Mutating a nanobody against a MarR family regulator

The target is a MarR family winged helix-turn-helix transcriptional regulator from Demequina.

Target sequence: MDDVDRLDALARMLDRALTRAFESALADRSTTSAEFVMLSVLAAADGPLAWEAVEARLPVGYTPARATDAWNGLEAGGWAAEVDGRHVATDEGLEALEALHGEIERLHDHARDGISDEDYAVAVRVLRTMRDNVED

Starting nanobody, numbered sequentially: EVQLVESGGGLVQPGGSLRLSCTASGMISGISSMGWYRQAPGNQRELAATILSGGVKDYADSVKGRFTISRDKNTVYLQMNSLKPEDTAVYYCHLNLFVISDFSFQYWGQGTQVTVSS

Computed backbone of the complex, before any changes:
Amino acid sequence: MDDVDRLDALARMLDRALTRAFESALADRSTTSAEFVMLSVLAAADGPLAWEAVEARLPVGYTPARATDAWNGLEAGGWAAEVDGRHVATDEGLEALEALHGEIERLHDHARDGISDEDYAVAVRVLRTMRDNVED
Amino acid sequence: EVQLVESGGGLVQPGGSLRLSCTASGMISGISSMGWYRQAPGNQRELAATILSGGVKDYADSVKGRFTISRDKNTVYLQMNSLKPEDTAVYYCHLNLFVISDFSFQYWGQGTQVTVSS
Repeated sequence: MDDVDRLDALARMLDRALTRAFESALADRSTTSAEFVMLSVLAAADGPLAWEAVEARLPVGYTPARATDAWNGLEAGGWAAEVDGRHVATDEGLEALEALHGEIERLHDHARDGISDEDYAVAVRVLRTMRDNVED
Repeated sequence: EVQLVESGGGLVQPGGSLRLSCTASGMISGISSMGWYRQAPGNQRELAATILSGGVKDYADSVKGRFTISRDKNTVYLQMNSLKPEDTAVYYCHLNLFVISDFSFQYWGQGTQVTVSS
């Protein structure tokens, strides 16, 4: 591999590699990425959410079917519940979310093996600067 | 919903010190970074300091050696020493909660004024 690789291509390849590793870690705990995202939405809320409020907090590109499937999985697994039309993460769901974040942190720690704190900080600053330069 | 409560701003003479603090309240899991951005009148908001979940710290060149960021659980601190008039700005607490890929929850504080003047 020569030095003509563009940083944006490498960033995309890294994102894909991390995403696959995240999905594998989630699957080991019987969780999909959509379930993880929805559980995170519920956990971040100040209280139980009406369904429209759940949908409004999901990333762009979540179809109603994808959102419904994620909800059904969370409910079937006991990680989320509906009470009087309001949607909430259960205590088991919050514990599971914390464990999943721990796995993701371990993955990120592994991804930076052999990288000094200084080099990592420079990389973060470079990527942030590039993002800021192209966003309005 | 997550709320950020900032404190510690104020008026100080050049060469003085201030300590900013910011506490995130609400259900917090998955903190990717916490930090401080600042905005002087007529300027764009710029990063002053950030601390990543792994403890890695990053500073704007203009504040290196004078500012120190630290974090204790859901609270981030910015120790600002040797303050200069050009440090005058509104300082905004920033919280980034990782979810997946290009989706995260970002929260901003209301801002605290730091004024460095004689």

All structures and binding effects here are computed rather than measured, and may be mistaken.

Changing the nanobody's valine 56 to leucine and aspartate 58 to asparagine, both in CDR2, gives a predicted loss in affinity. In the parent sequence, Val56 rests against the target's Asp117 and Ala121, while Asp58 forms salt bridges with its Arg125 and Arg128. The mutant cannot be placed reliably, but neutral asparagine cannot make those bridges, a plausible cost. The parent stays.

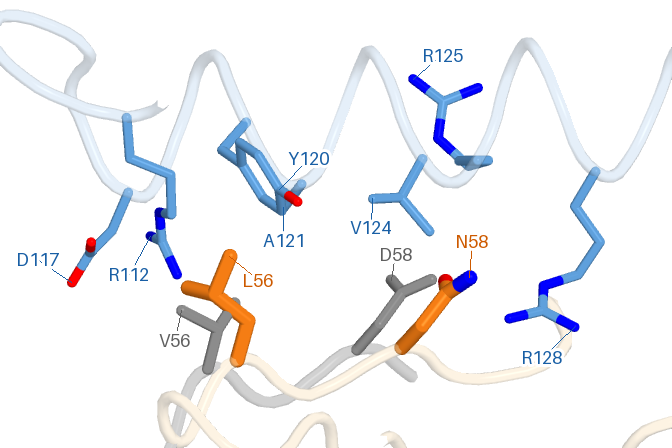
Valine 56 to leucine and aspartate 58 to asparagine near target Ala121, Arg125 and Arg128, with old side chains gray, new ones orange and target residues blue. Only one of the repeated predictions is pictured each time, with dashes for its possible hydrogen bonds; some don't hold up in repeat predictions, and the text doesn't count them.

With isoleucine 100 to threonine and tyrosine 107 to arginine in CDR3, predicted affinity increases relative to the parent sequence. The smaller, more polar Thr100 lies against the target's Phe36, where isoleucine met Phe22. Arg107 finds no lasting partner, but CDR2 gains contacts with target Val124 and Arg112, so the benefit may be indirect. Both mutations carry forward.

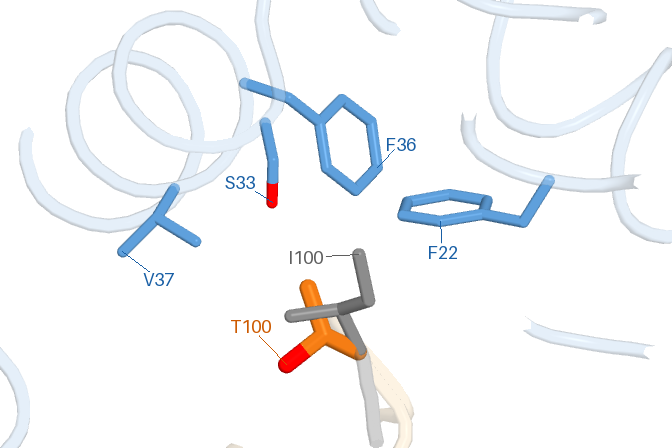
Isoleucine 100 to threonine near target Phe22 and Phe36.

The interaction made by serine 33 to aspartate (CDR1), phenylalanine 98 to tyrosine and arginine 107 back to tyrosine (both CDR3) is predicted to gain strength. Position 98 gives up the target's Ile104, Asp33 has no consistent partner, and Tyr107 only grazes target Ala44. The nanobody's Ile31 newly meets target His108, but the contacts do not clearly explain the gain. This mutant becomes the parent.

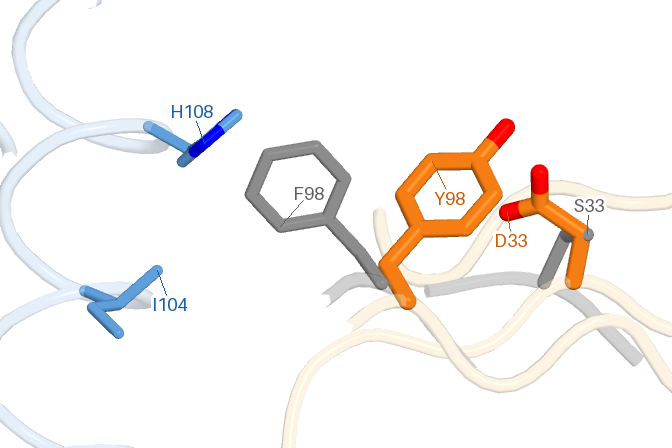
Phenylalanine 98 to tyrosine and serine 33 to aspartate near target Ile104 and His108.

Glycine 54 to leucine, aspartate 58 to glycine and phenylalanine 103 to arginine bring a large predicted loss, with no dependable binding position. The mutations crowd a CDR2 glycine near the target's Arg112, remove the salt bridge to its Arg128, and put a charge where CDR3's Phe103 covers its nonpolar Val37, Val41 and Pro59. Any could be responsible, and none is kept.

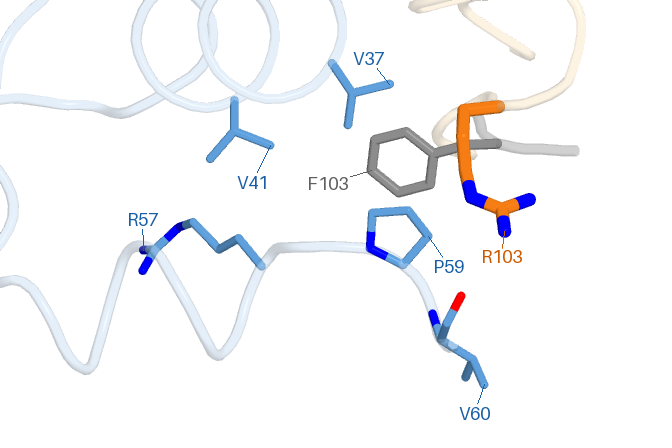
Phenylalanine 103 to arginine, laid onto the parent's pose, near target Val37, Val41 and Pro59.

With glycine 30 to arginine in CDR1, plus threonine 50 to serine and leucine 52 to lysine in CDR2, modelled affinity rises. Gly30 hardly reached the target. Arg30 lies along target Glu105, hydrogen-bonds to it through the backbone, and forms salt bridges with both Glu105 and Asp109. Positions 50 and 52 make little contact, while Gly54 gains a backbone hydrogen bond to target Arg112. Charge pairing is the likeliest benefit, though it is not tested alone. All three mutations join the parent sequence.

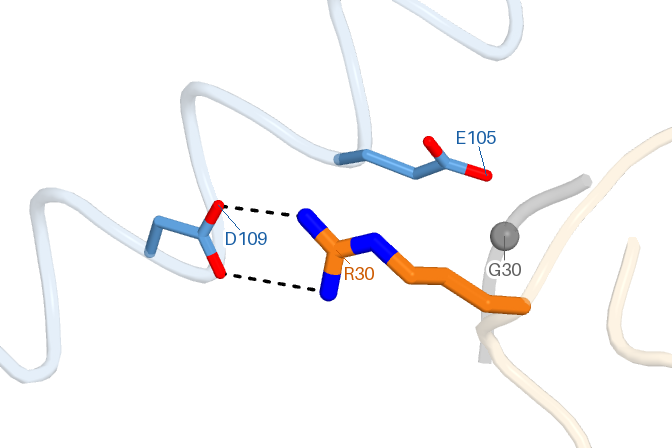
Glycine 30 to arginine beside target Glu105 and Asp109, with the old binder laid onto the new pose.

Arginine 30 to leucine with threonine 100 to asparagine is predicted to weaken the interaction greatly. Leu30 keeps the backbone bond to the target's Glu105 but loses both salt bridges. Thr100, which lies against target Phe22 in this parent, gives way to a more polar residue that only brushes Val37. Both losses may matter, and the parent is retained.

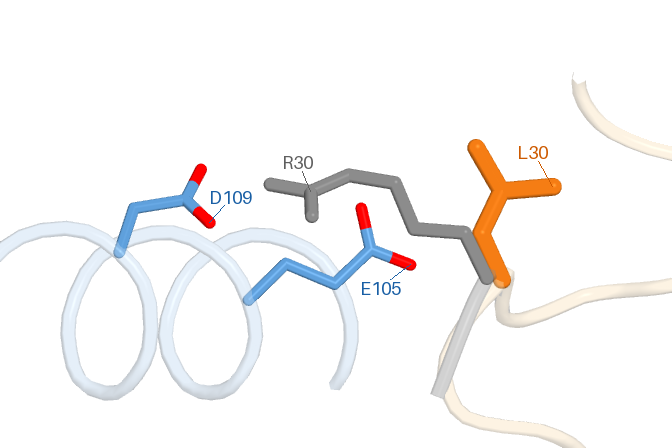
Arginine 30 to leucine beside target Glu105 and Asp109.

Arginine 30 to tyrosine, glycine 54 to alanine and valine 99 to leucine produce a large drop in predicted affinity, and are discarded. The mutant's placement is uncertain. Tyrosine lacks the charge to pair with the target's acidic residues, and leucine may be too long for the spot where CDR3's Val99 meets target Phe36, Val37 and Ser40.

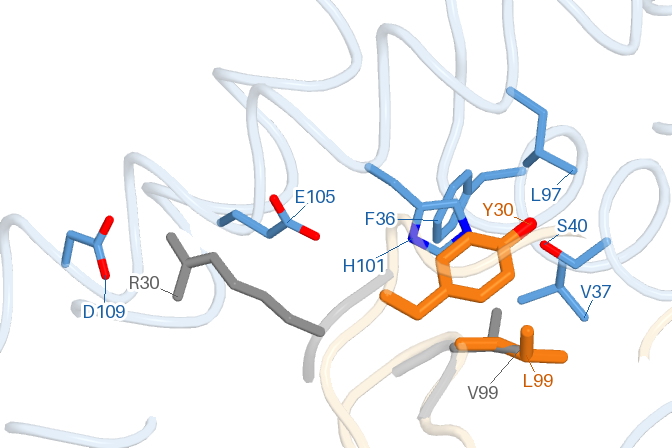
Valine 99 to leucine and arginine 30 to tyrosine, laid onto the parent's pose, near target Phe36, Val37, Glu105 and Asp109.

With isoleucine 28 to leucine, serine 29 to asparagine and glycine 54 to leucine, computed affinity falls far below that of the parent, which stays. In CDR1, residue 28 moves from the target's Leu97 and His101 to Glu98, Asn29 adds target Gly102, and Arg30 lets go of Glu105. Leu54 reaches target Tyr120 but loses the bond to Arg112. The new contacts apparently cannot replace the old.

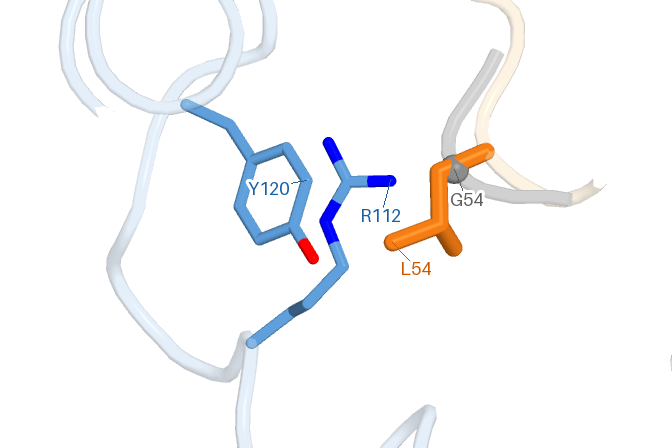
Glycine 54 to leucine near target Arg112 and Tyr120.

The interaction made by isoleucine 31 to serine and glycine 54 to serine loses much of its predicted strength. Ser54 preserves the bond to the target's Arg112 and adds Tyr120. Ser31 hydrogen-bonds to target His108, but isoleucine's packing against Glu105 and His108 disappears, along with both Arg30 salt bridges. Ile31 may therefore brace its neighbor. Neither mutation is kept.

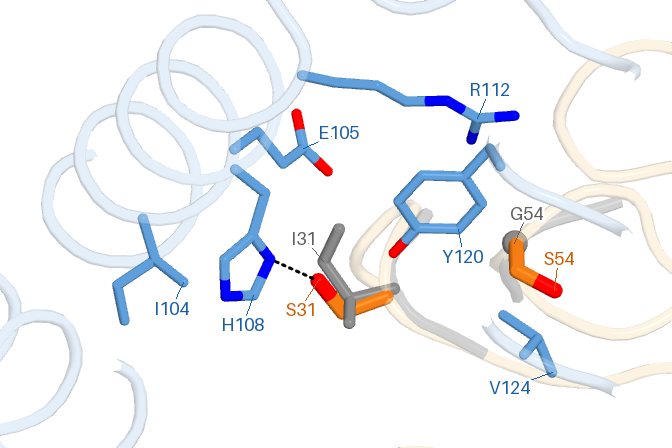
Isoleucine 31 to serine and glycine 54 to serine near target Glu105, His108, Arg112 and Tyr120.

Valine 56 to proline with tyrosine 98 to alanine gives a large predicted loss. Pro56 holds the target's Val124 but loses Ala121, and its ring may strain the backbone. Tyr98 only skimmed target His101, so any cost of removing it may lie in supporting the loop. The parent is unchanged.

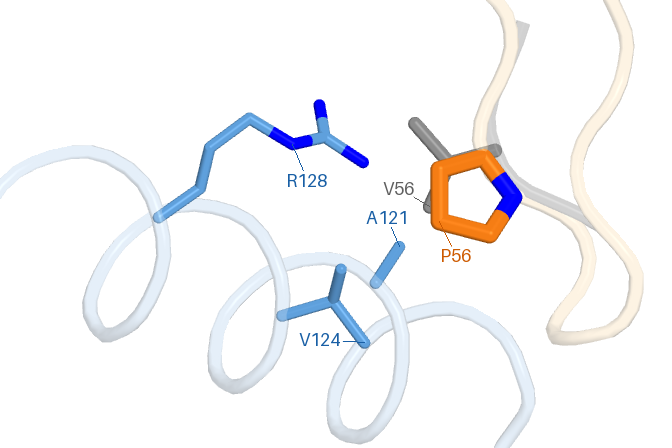
Valine 56 to proline near target Ala121, Val124 and Arg128.

With isoleucine 28 to threonine and glycine 54 to valine, predicted affinity decreases sharply, and the parent stands. Thr28 loses the target's Leu97 and scarcely meets His101, suggesting that it offers too little nonpolar surface. Val54 trades the Arg112 bond for contact with target Tyr120, while the nanobody's Lys52 comes near the like-charged target Arg128.

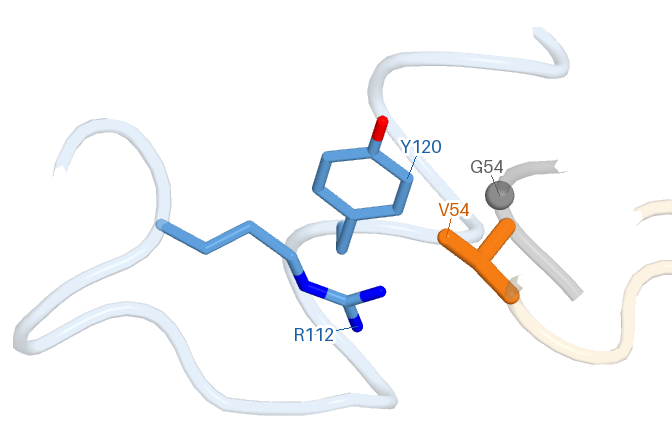
Glycine 54 to valine near target Arg112 and Tyr120.

Isoleucine 28 to threonine, paired with threonine 100 to methionine, is predicted to bind far more weakly than the parent sequence. Met100 spreads over the target's Phe22, Phe36 and Val37. Thr28, however, replaces packing against target Leu97 and His101 with a backbone bond to His101, and Arg30 loses its backbone bond to Glu105. A disturbed CDR1 may outweigh the broader CDR3 contact. Both mutations are dropped.

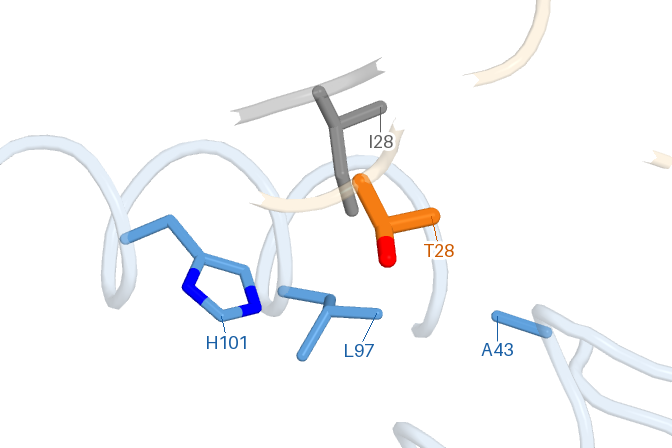
Isoleucine 28 to threonine near target Leu97 and His101.

Isoleucine 28 to valine, arginine 30 to glycine and phenylalanine 105 to leucine yield a loss in modelled affinity. Val28 leaves the target's Leu97 and His101 for a backbone bond to Glu98, and Gly30 forfeits the salt bridges. In CDR3, Leu105 keeps target Ser40 and Ala44 but misses Val41. Each smaller side chain gives something up, and the parent remains.

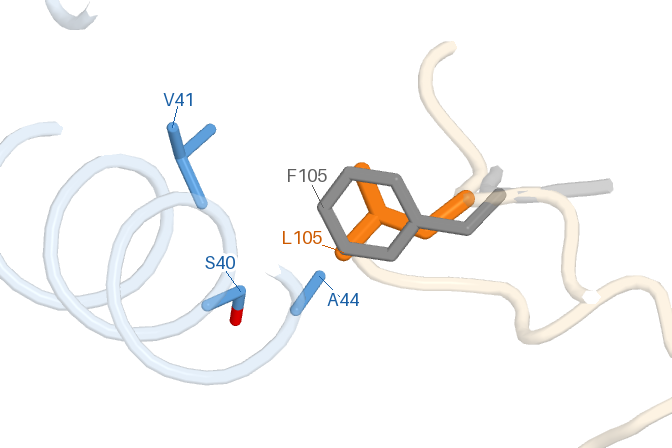
Phenylalanine 105 to leucine near target Ser40, Val41 and Ala44.

With three reversions, arginine 30 to glycine, serine 50 to threonine and tyrosine 98 to phenylalanine, predicted affinity decreases. Positions 50 and 98 have little target contact in either form. Gly30 retains only the backbone bond to the target's Glu105, and Ile31 shifts from Glu105 to target Ile104. This points to the arginine side chain as useful, and the parent is kept.

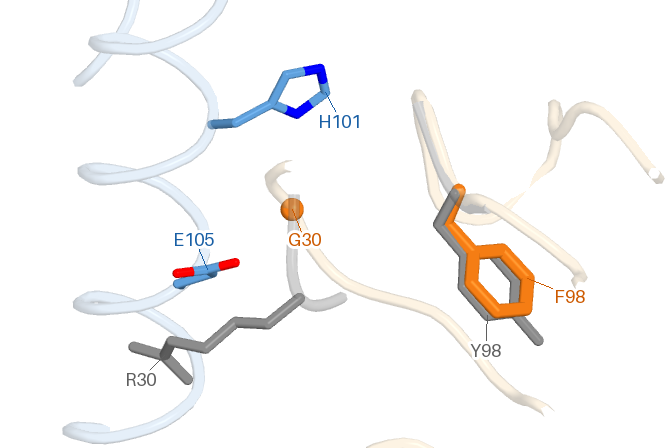
Arginine 30 to glycine and tyrosine 98 to phenylalanine near target His101 and Glu105, with the old binder laid onto the new pose.

The interaction made by isoleucine 28 to leucine, phenylalanine 103 to lysine and tyrosine 107 to alanine is predicted to be far weaker, with no trustworthy arrangement on the target. Tyr107 contributed little direct contact. Like arginine earlier, Lys103 would bring a positive charge to a nonpolar patch near the target's Arg57, a likely mismatch. Nothing carries forward.

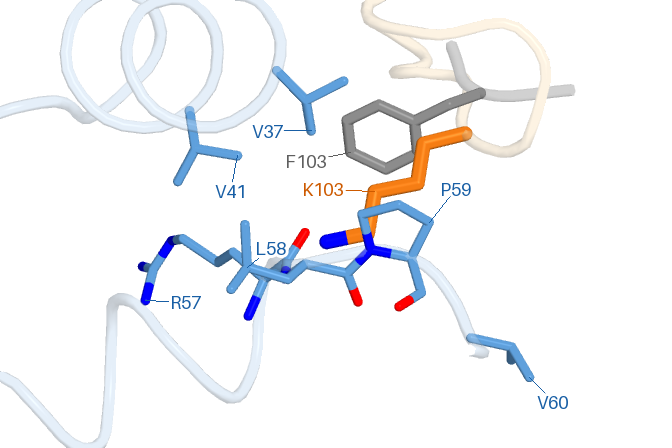
Phenylalanine 103 to lysine, laid onto the parent's pose, near target Val37, Val41, Arg57 and Pro59.

Lysine 52 to leucine, glycine 54 to proline and phenylalanine 105 to leucine give a predicted loss, leaving the parent in place. Residue 52 just reaches the target's Arg128 either way. Pro54 loses the bond to target Arg112, and Leu105 retains Ser40 without Val41 or Ala44, suggesting that the aromatic ring covers this helix better.

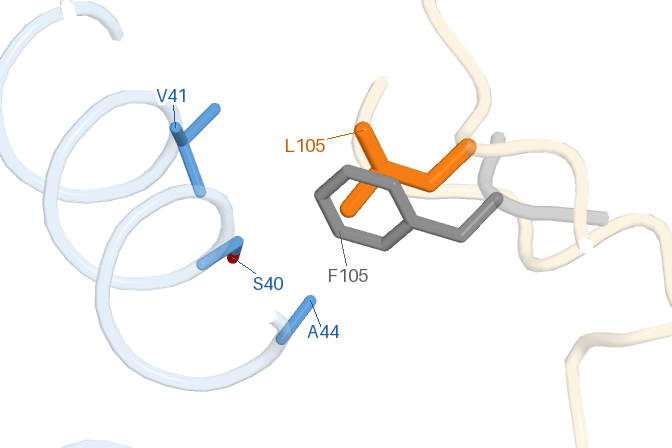
Phenylalanine 105 to leucine beside target Ser40, Val41 and Ala44.

With arginine 30 to isoleucine, valine 99 to threonine and tyrosine 107 to glycine, computed affinity drops steeply, and no clear binding position emerges. Isoleucine cannot form salt bridges, and Thr99, though shaped like valine, would bring a hydroxyl to the target's nonpolar Phe36 and Val37. The mutations' separate effects are unknown, and none is adopted.

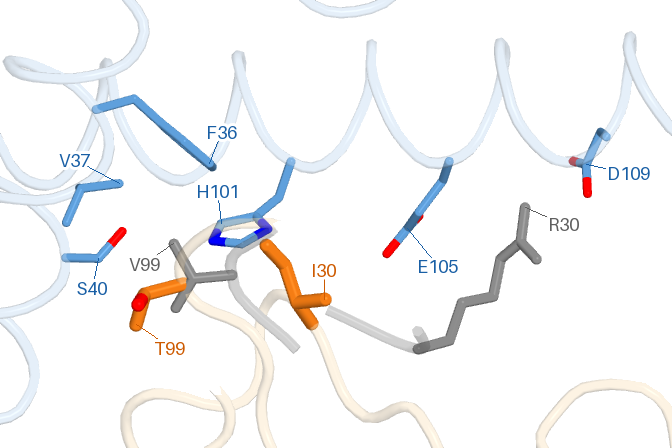
Arginine 30 to isoleucine and valine 99 to threonine, laid onto the parent's pose, near target Phe36, Val37, Glu105 and Asp109.

The best design is therefore the parent sequence carrying Arg30, Asp33, Ser50, Lys52, Tyr98 and Thr100. It is predicted to bind far better than the starting nanobody, through a confidently modelled interface.

Final sequence: EVQLVESGGGLVQPGGSLRLSCTASGMISRISDMGWYRQAPGNQRELAASIKSGGVKDYADSVKGRFTISRDKNTVYLQMNSLKPEDTAVYYCHLNLYVTSDFSFQYWGQGTQVTVSS

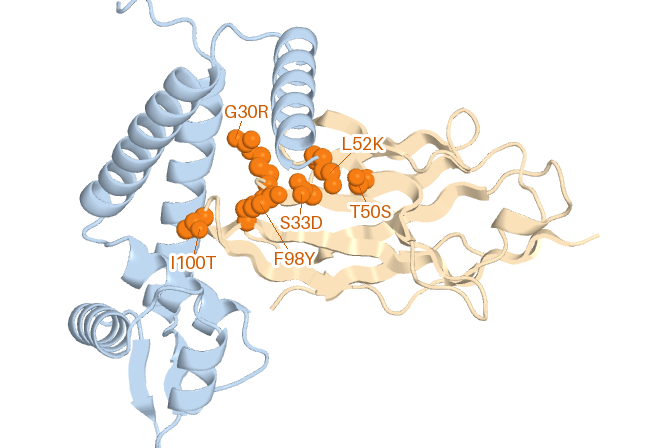
The whole final complex, with the target pale blue, the binder pale orange and side chains that differ from the start as orange spheres.

Because every mutant combines mutations, the preferences at single positions are inferences. In CDR1, the predictions favor a long, positive side chain at 30 for the target's Glu105 and Asp109, flanked by isoleucines: Ile28 against target Leu97 and His101, and Ile31 against Glu105 and His108. In CDR2, they favor glycine at 54 beside target Arg112, valine at 56 against Ala121 and Val124, and an acidic residue at 58 for Arg128. In CDR3, they favor compact Val99 and Thr100 against target Phe36, Val37 and Phe22, with aromatic rings at 103 and 105 covering Val37, Ser40, Val41, Ala44 and Pro59. They argue against removing the charges at 30 or 58, adding a side chain at 54, replacing either flanking isoleucine, shrinking Phe105, or placing a positive charge at 103.